# Substitutions in a minibinder against a bacterial four helix bundle protein

The target is a bacterial four helix bundle protein: MGKLESYRDLEVWKVSMQLAREVYQSTEGMPKHELYGLTSQIRRASVSIPANIAEGYGRNYRKEYIQFLGIANGSLKELETLLLLAHDLDYIDDITNLMSLCESAGRLLNRLRQSLQRSTGSN

The starting binder is: DEALEEMLSHAEDAADLYLVILLAAARGNTDIVRRAAKRAGLSPSALSVFLSEEFAEGFKRFMEGEEITDEYARNLLDGIRAAREQDEAEAAQ

Modelled complex:
């Protein structure tokens, strides 16, 4: 793949890792009765993003890569929804930084997916 | 490490297993690293990457708040790709 796509690969993965770290830290104060409920769902969604980016990166076919990036984007949308719910339930007081990281990861994912879809190379 | 054991027991896909590997490596829990890596199908050479001191120290510093460098990210991603390519080559034999 081209140099630009390699740079975008790194950036989206790094931002998604920052997001997962912030999610783990922000959910530390959630009630214990949510440990296997909402807390687990939030944390799983957050780690699915960088895991699917890495999984797609490990596949050397553009079509497979695009598929894994789509899964990562779905997990990102799930995470956004669950964070809003956790905020509405007063489990997390301030989700501004988390939502900002989600927005950044989403833009980077979309740019990377669009770049791969516009490629002139073969699958 | 009790939480890591629970995460490992509930892990259902490669994404879950890779996260368990990373968190266990940062805590120095090589037993969980080996068990999660085995379930993920990592070869011995791939396992040695995740058990390396350089990898574990870098990820530990990240979990403590330091930035991920481009070099560390590329080494990790390339290591995962190499491990998968080796697994595919072995399966074809």
């Amino acid at each position: 793949m081209g140099k630009l796509e390699s740079y975008r690969d790194l950036e989206v993965w790094k931002v998604s890792m920052q997001l997962a770290r912030e999610v783990y830290q922000s959910t530390e104060g959630m009630p214990k009765h949510e440990l296997y409920g909402l807390t687990s769902q939030i944390r799983r969604a957050s780690v699915s993003i960088p895991a699917n980016i890495a999984e797609g990166y490990g596949r050397n076919y553009r079509k497979e890569y695009i598929q894994f990036l789509g899964i990562a984007n779905g997990s990102l949308k799930e995470l956004e929804t669950l964070l809003l719910l956790a905020h509405d339930l007063d489990y997390i007081d301030d989700i501004t930084n988390l939502m900002s990281l989600c927005e950044s990861a989403g833009r980077l994912l979309n740019r990377l997916r669009q770049s791969l879809q516009r490629s002139t190379g073969s699958n | 490490d009790e939480a890591l054991e629970e995460m490992l027991s509930h892990a259902e896909d490669a994404a879950d297993l890779y996260l368990v590997i990373l968190l266990a490596a940062a805590r120095g829990n090589t037993d969980i690293v080996r068990r999660a890596a085995k379930r993920a199908g990592l070869s011995p050479s791939a396992l040695s990457v995740f058990l390396s001191e350089e990898f574990a120290e870098g990820f530990k510093r990240f979990m403590e708040g330091e930035e991920i460098t481009d070099e560390y990210a590329r080494n990790l991603l390339d290591g995962i790709r190499a491990a998968r390519e080796q697994d595919e080559a072995e399966a074809a034999q």

Structures and outcomes here are computed, not measured, with each substitution's effect inferred from how the predicted interface scores.

## Mutant 1: L76F

What does L76F, in helix 6, do to the starting binder?

It is predicted to be helpful, and this mutant becomes the current lead. Both leucine and phenylalanine rest against the target's W13. The partner is unchanged, so the gain may come from the broader face that an aromatic ring offers to tryptophan.

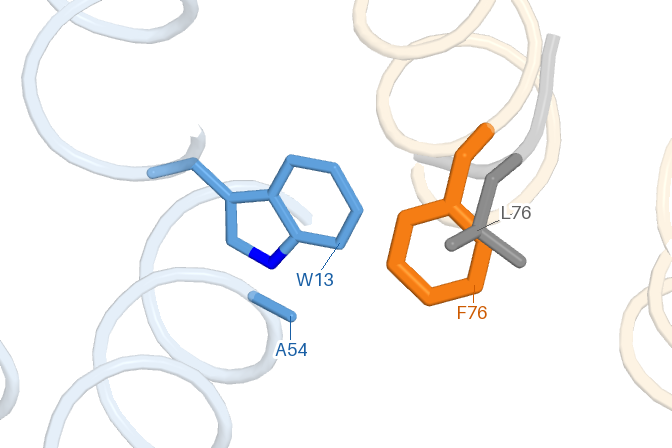
L76F, with the old side chain in gray, the new one in orange, and target residues W13 and A54 in blue. Each close-up shows one of several predicted models, with close polar atoms joined by dashes; a bond that most other predictions lack is treated as absent in the text.

## Mutant 2: Y18I

How does Y18I, in binder helix 2, compare with the current lead?

The two are about level by the score, so Y18 stays. Tyrosine only grazes the target's A51, whereas isoleucine packs against its V47. Elsewhere, binder E6 and H10 gain contacts with target Y36, and binder D16 with target R44. Additional contacts do not necessarily make a better design.

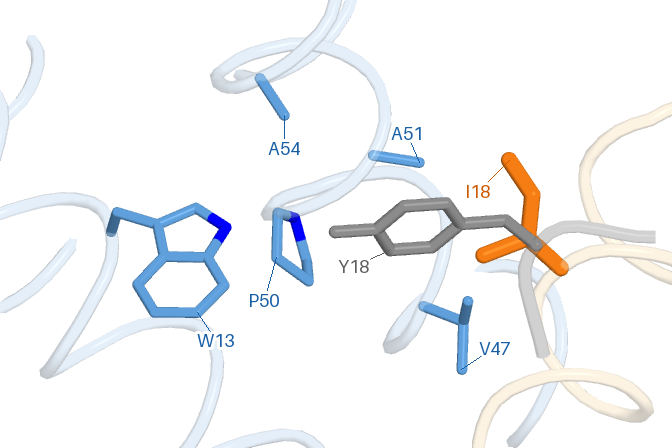
Y18I with target residues V47, P50 and A51.

## Mutant 3: F62A

What follows when F62A replaces a ring with a methyl group in binder helix 5?

The substitution is computed to be unfavorable and is dropped. F62 lies against target M17, Q18 and R21, and its backbone hydrogen-bonds to R21. The alanine mutant cannot be placed reliably on the target, probably because a methyl group cannot cover the same stretch of helix.

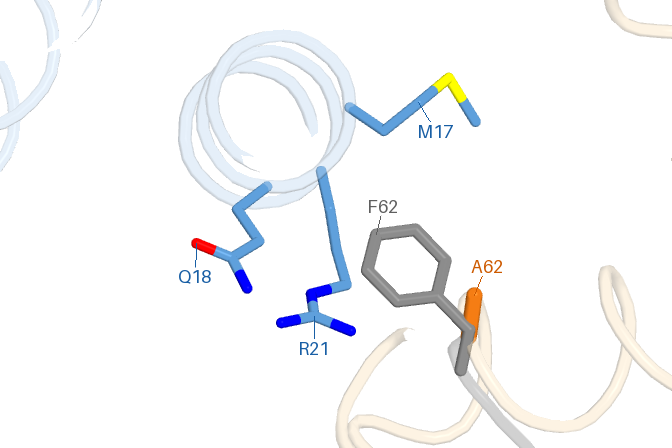
F62A with target residues M17, Q18 and R21.

## Mutant 4: R81A

What is the effect of R81A in binder helix 6?

It is predicted to be harmless but brings no gain, so R81 remains. Arginine packs against target Y57 and hydrogen-bonds to its backbone, while alanine only brushes Y57 and G58. New contacts may compensate: binder R84 bonds to the backbone of target E55 and Y57, and binder A15 meets target R44.

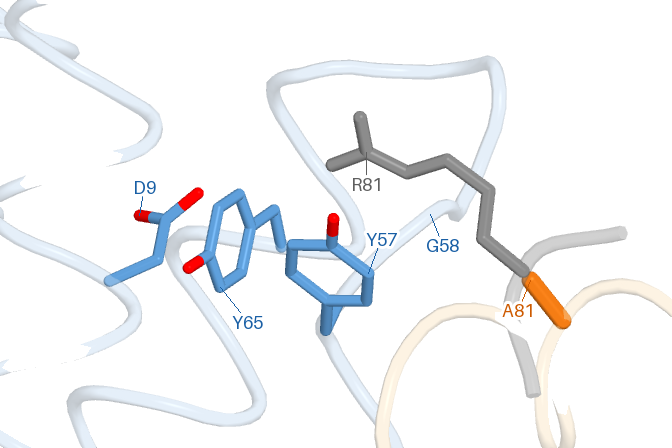
R81A with target residues Y57 and G58.

## Mutant 5: I68A

How does the binder respond to I68A, in the loop before helix 6?

This mutant is inferior by the score, and I68 is retained. The branched isoleucine touches target W13, K14 and M17, but with alanine no dependable binding arrangement emerges. The loop seems to supply nonpolar packing that a short side chain cannot provide.

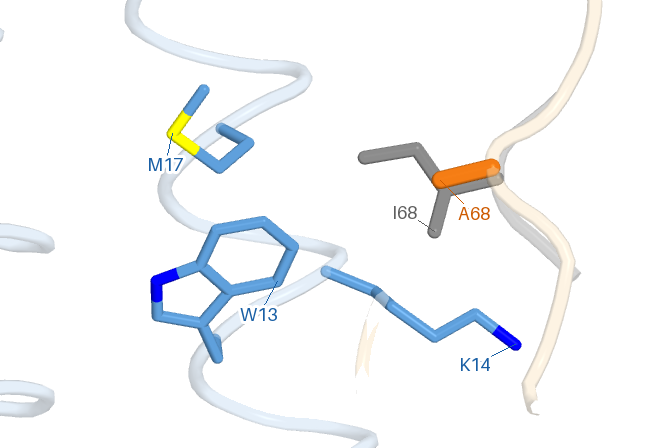
I68A with target residues W13, K14 and M17.

## Mutant 6: F62R

What happens when F62R puts a charged side chain in binder helix 5?

The change is predicted to be very harmful and is not kept. Phenylalanine covers target M17, Q18 and R21, whereas the mutant's position on the target is uncertain. Arginine plausibly both loses the ring's packing and brings a positive charge near target R21.

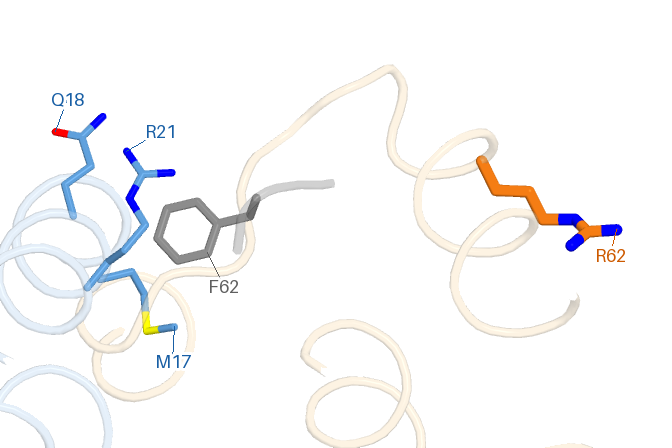
F62R laid onto the earlier design's pose, with target residues M17, Q18 and R21.

## Mutant 7: F62S

How does F62S fare at the same binder position?

Serine is computed to be unfavorable, leaving the current lead unchanged. The modelled complex is too uncertain for its contacts to be read. A small polar group is presumably a poor substitute for a ring lying on target M17 and the carbon chains of Q18 and R21.

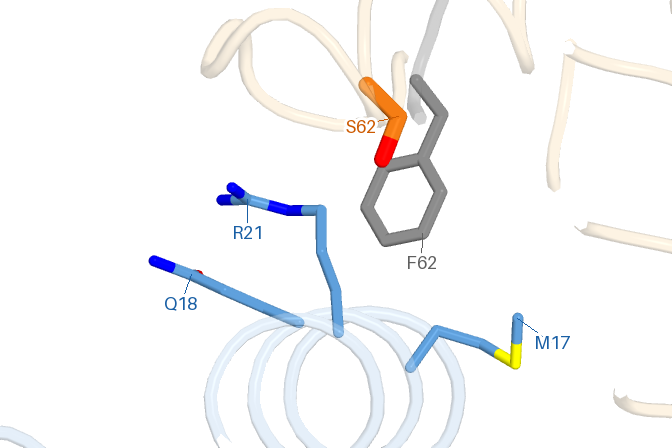
F62S with target residues M17, Q18 and R21.

## Mutant 8: D78Y

What comes of D78Y in binder helix 6?

It is predicted to be harmful, so D78 stays. Aspartate hydrogen-bonds to target Y57, and the tyrosine mutant has no trustworthy placement. Either the loss of that bond or the bulk of the ring could be responsible.

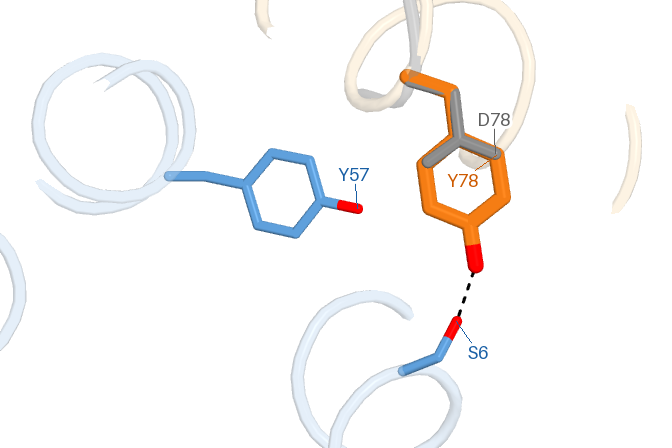
D78Y with target residues S6 and Y57.

## Mutant 9: I80Y

Where does I80Y, also in binder helix 6, rank?

It roughly ties with the current lead by the score and is not adopted. Isoleucine skims target A54 and G58, while tyrosine packs against A54 and hydrogen-bonds to E55. Binder A15 also gains contact with target S48. There appears to be room for a larger residue here, but little reward for filling it.

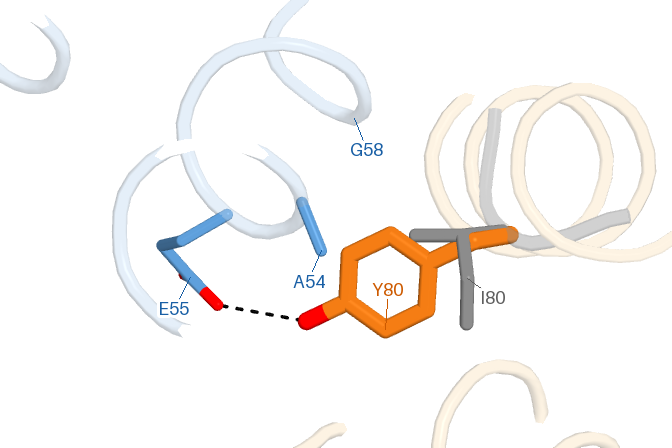
I80Y with target residues A54, E55 and G58.

## Mutant 10: F59W

What does enlarging a ring in binder helix 5 with F59W do?

The effect is computed to be neutral, and the current lead stands. Either ring sits against target M17, and the mutant adds a contact between binder H10 and target Y36. More aromatic surface apparently offers no advantage beside this methionine.

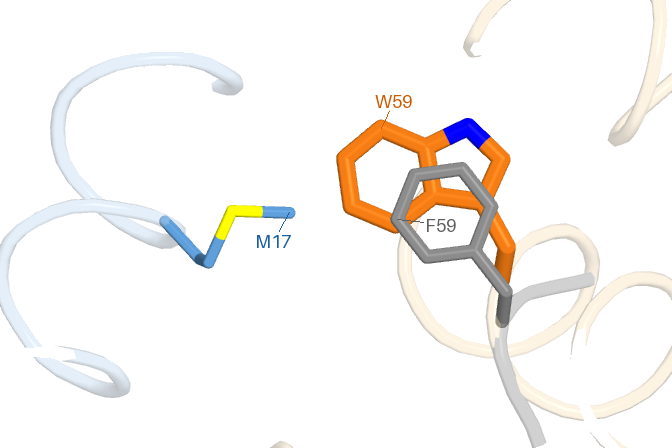
F59W with target residue M17.

## Mutant 11: A73Y

How does A73Y in binder helix 6 turn out?

It is far inferior by the score and is discarded. Alanine nestles against target W13 and K14, and with tyrosine the prediction settles on no reliable complex. The helices probably approach so closely here that a large ring would force them apart.

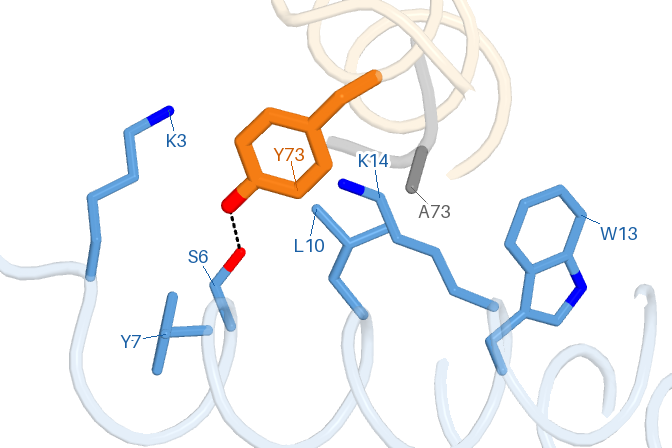
A73Y with target residues L10, W13 and K14.

## Mutant 12: D70R

What results from reversing a charge in binder helix 6 with D70R?

The reversal is predicted to be harmless, without a gain that would carry it forward. Aspartate forms a salt bridge with target K14 but also sits near the negative E11. Arginine instead lies along target Y7 and L10, while binder E6 and H10 pick up target Y36 and binder A15 picks up target S48. These gains may offset the lost bridge.

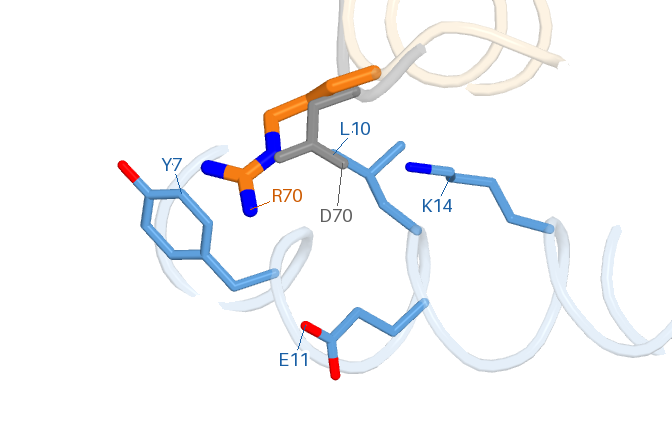
D70R with target residues Y7, L10, E11 and K14.

## Mutant 13: G65Q

What happens when G65Q adds a side chain to the binder loop after helix 5?

The result is computed to be strongly unfavorable, so G65 is kept. Glycine makes only glancing contact with target R21, and the mutant cannot be positioned with confidence. That contact hardly explains so large an effect. The loop may need a backbone shape that glycine adopts easily, or it may lack room for glutamine.

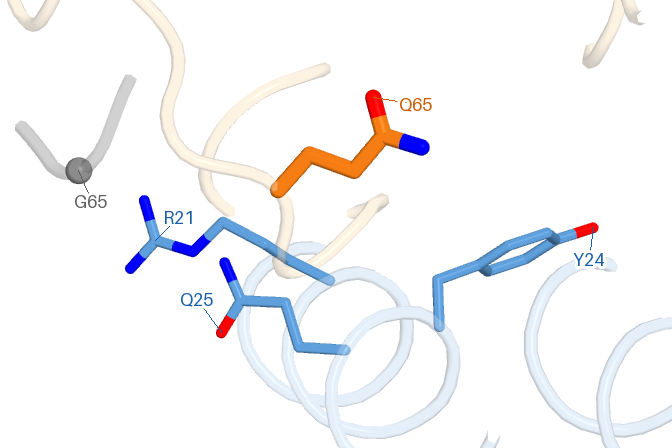
G65Q laid onto the earlier design's pose, with target residues R21, Y24 and Q25.

## Mutant 14: Y72F

What is the effect of removing a hydroxyl from binder helix 6 with Y72F?

The mutant is superior by the score and becomes the current lead, now carrying L76F/Y72F. Neither ring keeps steady contact with the target, although binder E6 gains a hydrogen bond to target Y36 and binder H10 packs against it. The benefit may be indirect, perhaps through the binder's own packing, but the contacts do not establish a cause.

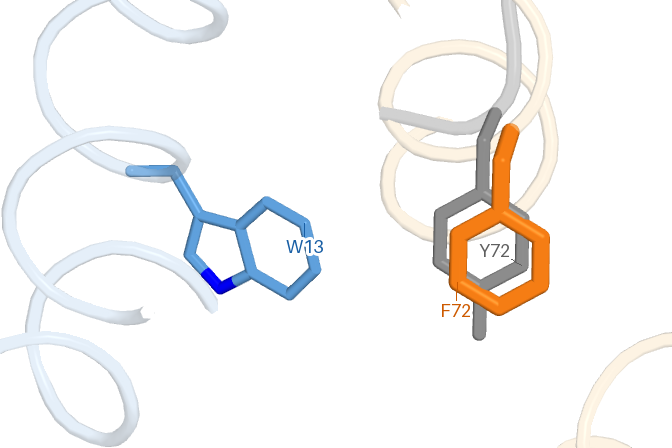
Y72F with target residue W13.

## Mutant 15: F62Y

What is the effect of adding a hydroxyl to binder helix 5 with F62Y?

It is predicted to be very harmful, and F62 stays. Tyrosine preserves the packing against target M17 and R21 and the backbone bond to R21, and it adds hydrogen bonds to the backbone of target M17 and Q18. These contacts do not explain the loss. One possibility is that burying the hydroxyl costs more than its bonds return.

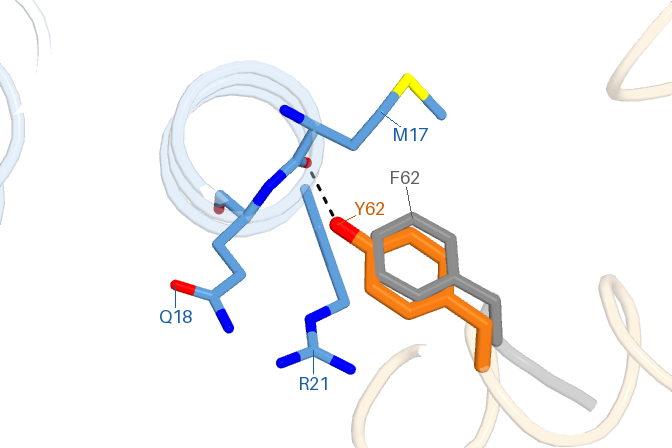
F62Y with target residues M17, Q18 and R21.

## Mutant 16: F59M

How does F59M, in binder helix 5, compare with the current lead?

It is far superior by the score, making L76F/Y72F/F59M the current lead. Methionine touches target M17, just as phenylalanine does and tryptophan does in mutant 10, so the contact alone does not explain the gain. A flexible nonpolar chain may fit this space more closely than either rigid ring.

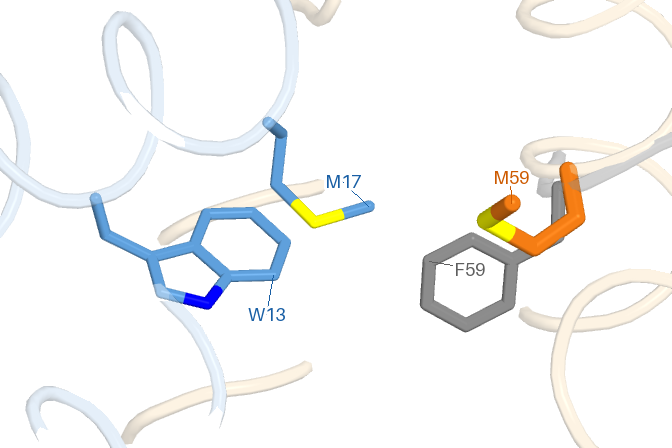
F59M with target residues W13 and M17.

## Mutant 17: F62A

What does F62A do now that the binder carries M59 and F72?

Here it is computed to be strongly unfavorable, and it is again rejected. F62 still spans target M17, Q18 and R21, and alanine again leaves the binding arrangement unresolved. The intervening substitutions do not appear to relieve the need for this ring.

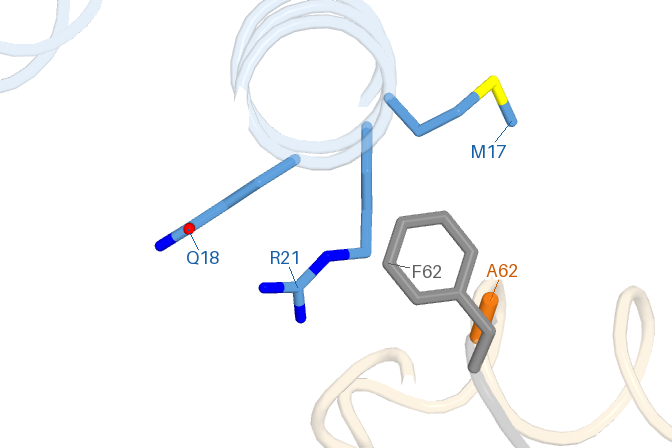
F62A with target residues M17, Q18 and R21.

## Mutant 18: D16E

What follows from lengthening an acidic side chain in binder helix 2 with D16E?

The substitution is predicted to be harmless but no improvement, so D16 remains. Both acids form a salt bridge with target R44. Glutamate also packs against R44 and hydrogen-bonds to target S40, while binder A73 loses contact with target L10. Either length seems adequate for the charge pairing.

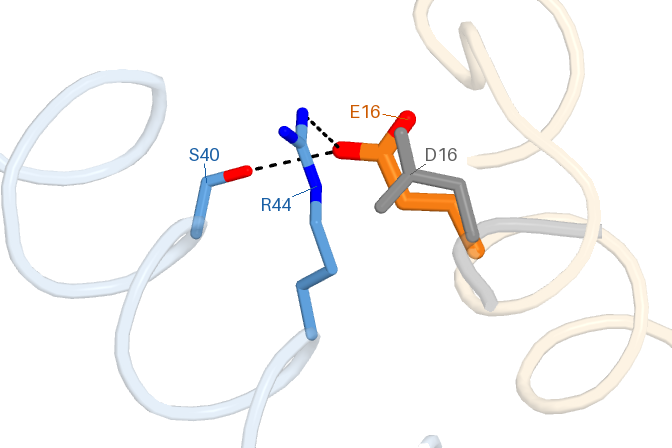
D16E with target residues S40 and R44.

## Mutant 19: Y18M

How does Y18M in binder helix 2 fare?

It is computed to be favorable and joins the current lead. Tyrosine rests on target A51, whereas methionine rests on V47. Isoleucine also reaches V47 in mutant 2 without a gain, so that contact is unlikely to be the whole reason. Methionine's unbranched chain may fit better, though the two mutants also differ at binder positions 59 and 72.

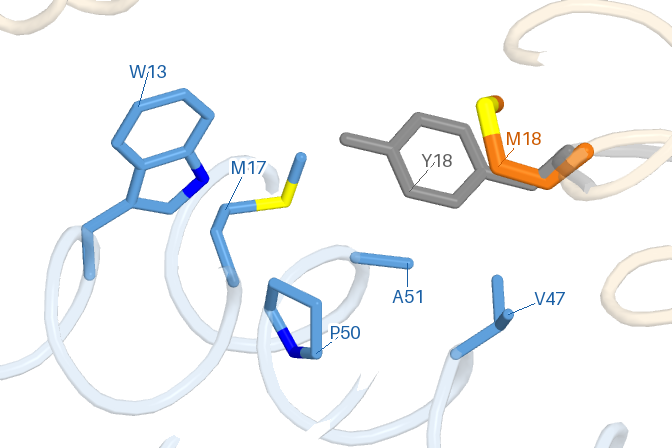
Y18M with target residues V47, P50 and A51.

## The binder with L76F/Y72F/F59M/Y18M

The best design overall is far superior to the start by the score, and its interface is predicted with confidence. Its sequence is: DEALEEMLSHAEDAADLMLVILLAAARGNTDIVRRAAKRAGLSPSALSVFLSEEFAEGMKRFMEGEEITDEFARNFLDGIRAAREQDEAEAAQ

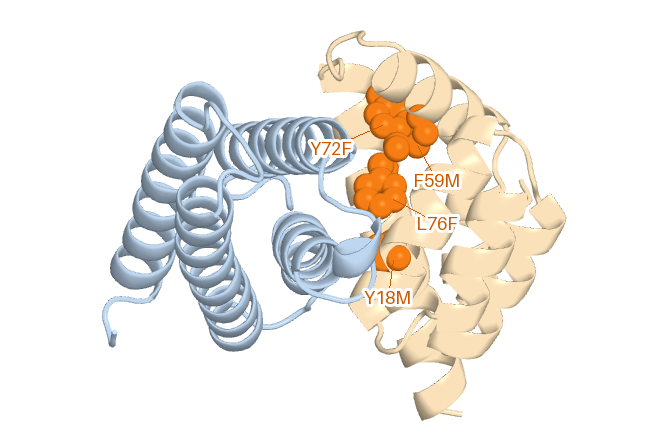
The whole final complex, with the target in pale blue, the binder in pale orange and the side chains of L76F/Y72F/F59M/Y18M as orange spheres.

## What this target wants from a binder

The predictions favor closely fitted nonpolar side chains along the target helix bearing L10, W13, K14, M17 and R21. On the binder, that means phenylalanine at 62, isoleucine at 68, a small residue at 73, phenylalanine over leucine at 76, and methionine over either ring tried at 59. Methionine is also preferred at 18, facing target V47, and phenylalanine at 72, despite its lack of steady target contact.

Polar contacts surround this core. The predictions favor keeping binder D78 against target Y57, and accept either acid at binder position 16 against target R44. The substitutions tried at binder positions 70, 80 and 81 make little difference.

The changes to avoid in the binder, by these predictions, are small, polar or charged replacements for F62 (even tyrosine), trimming I68 to alanine, a bulky ring at 73 or 78, and glutamine in place of G65.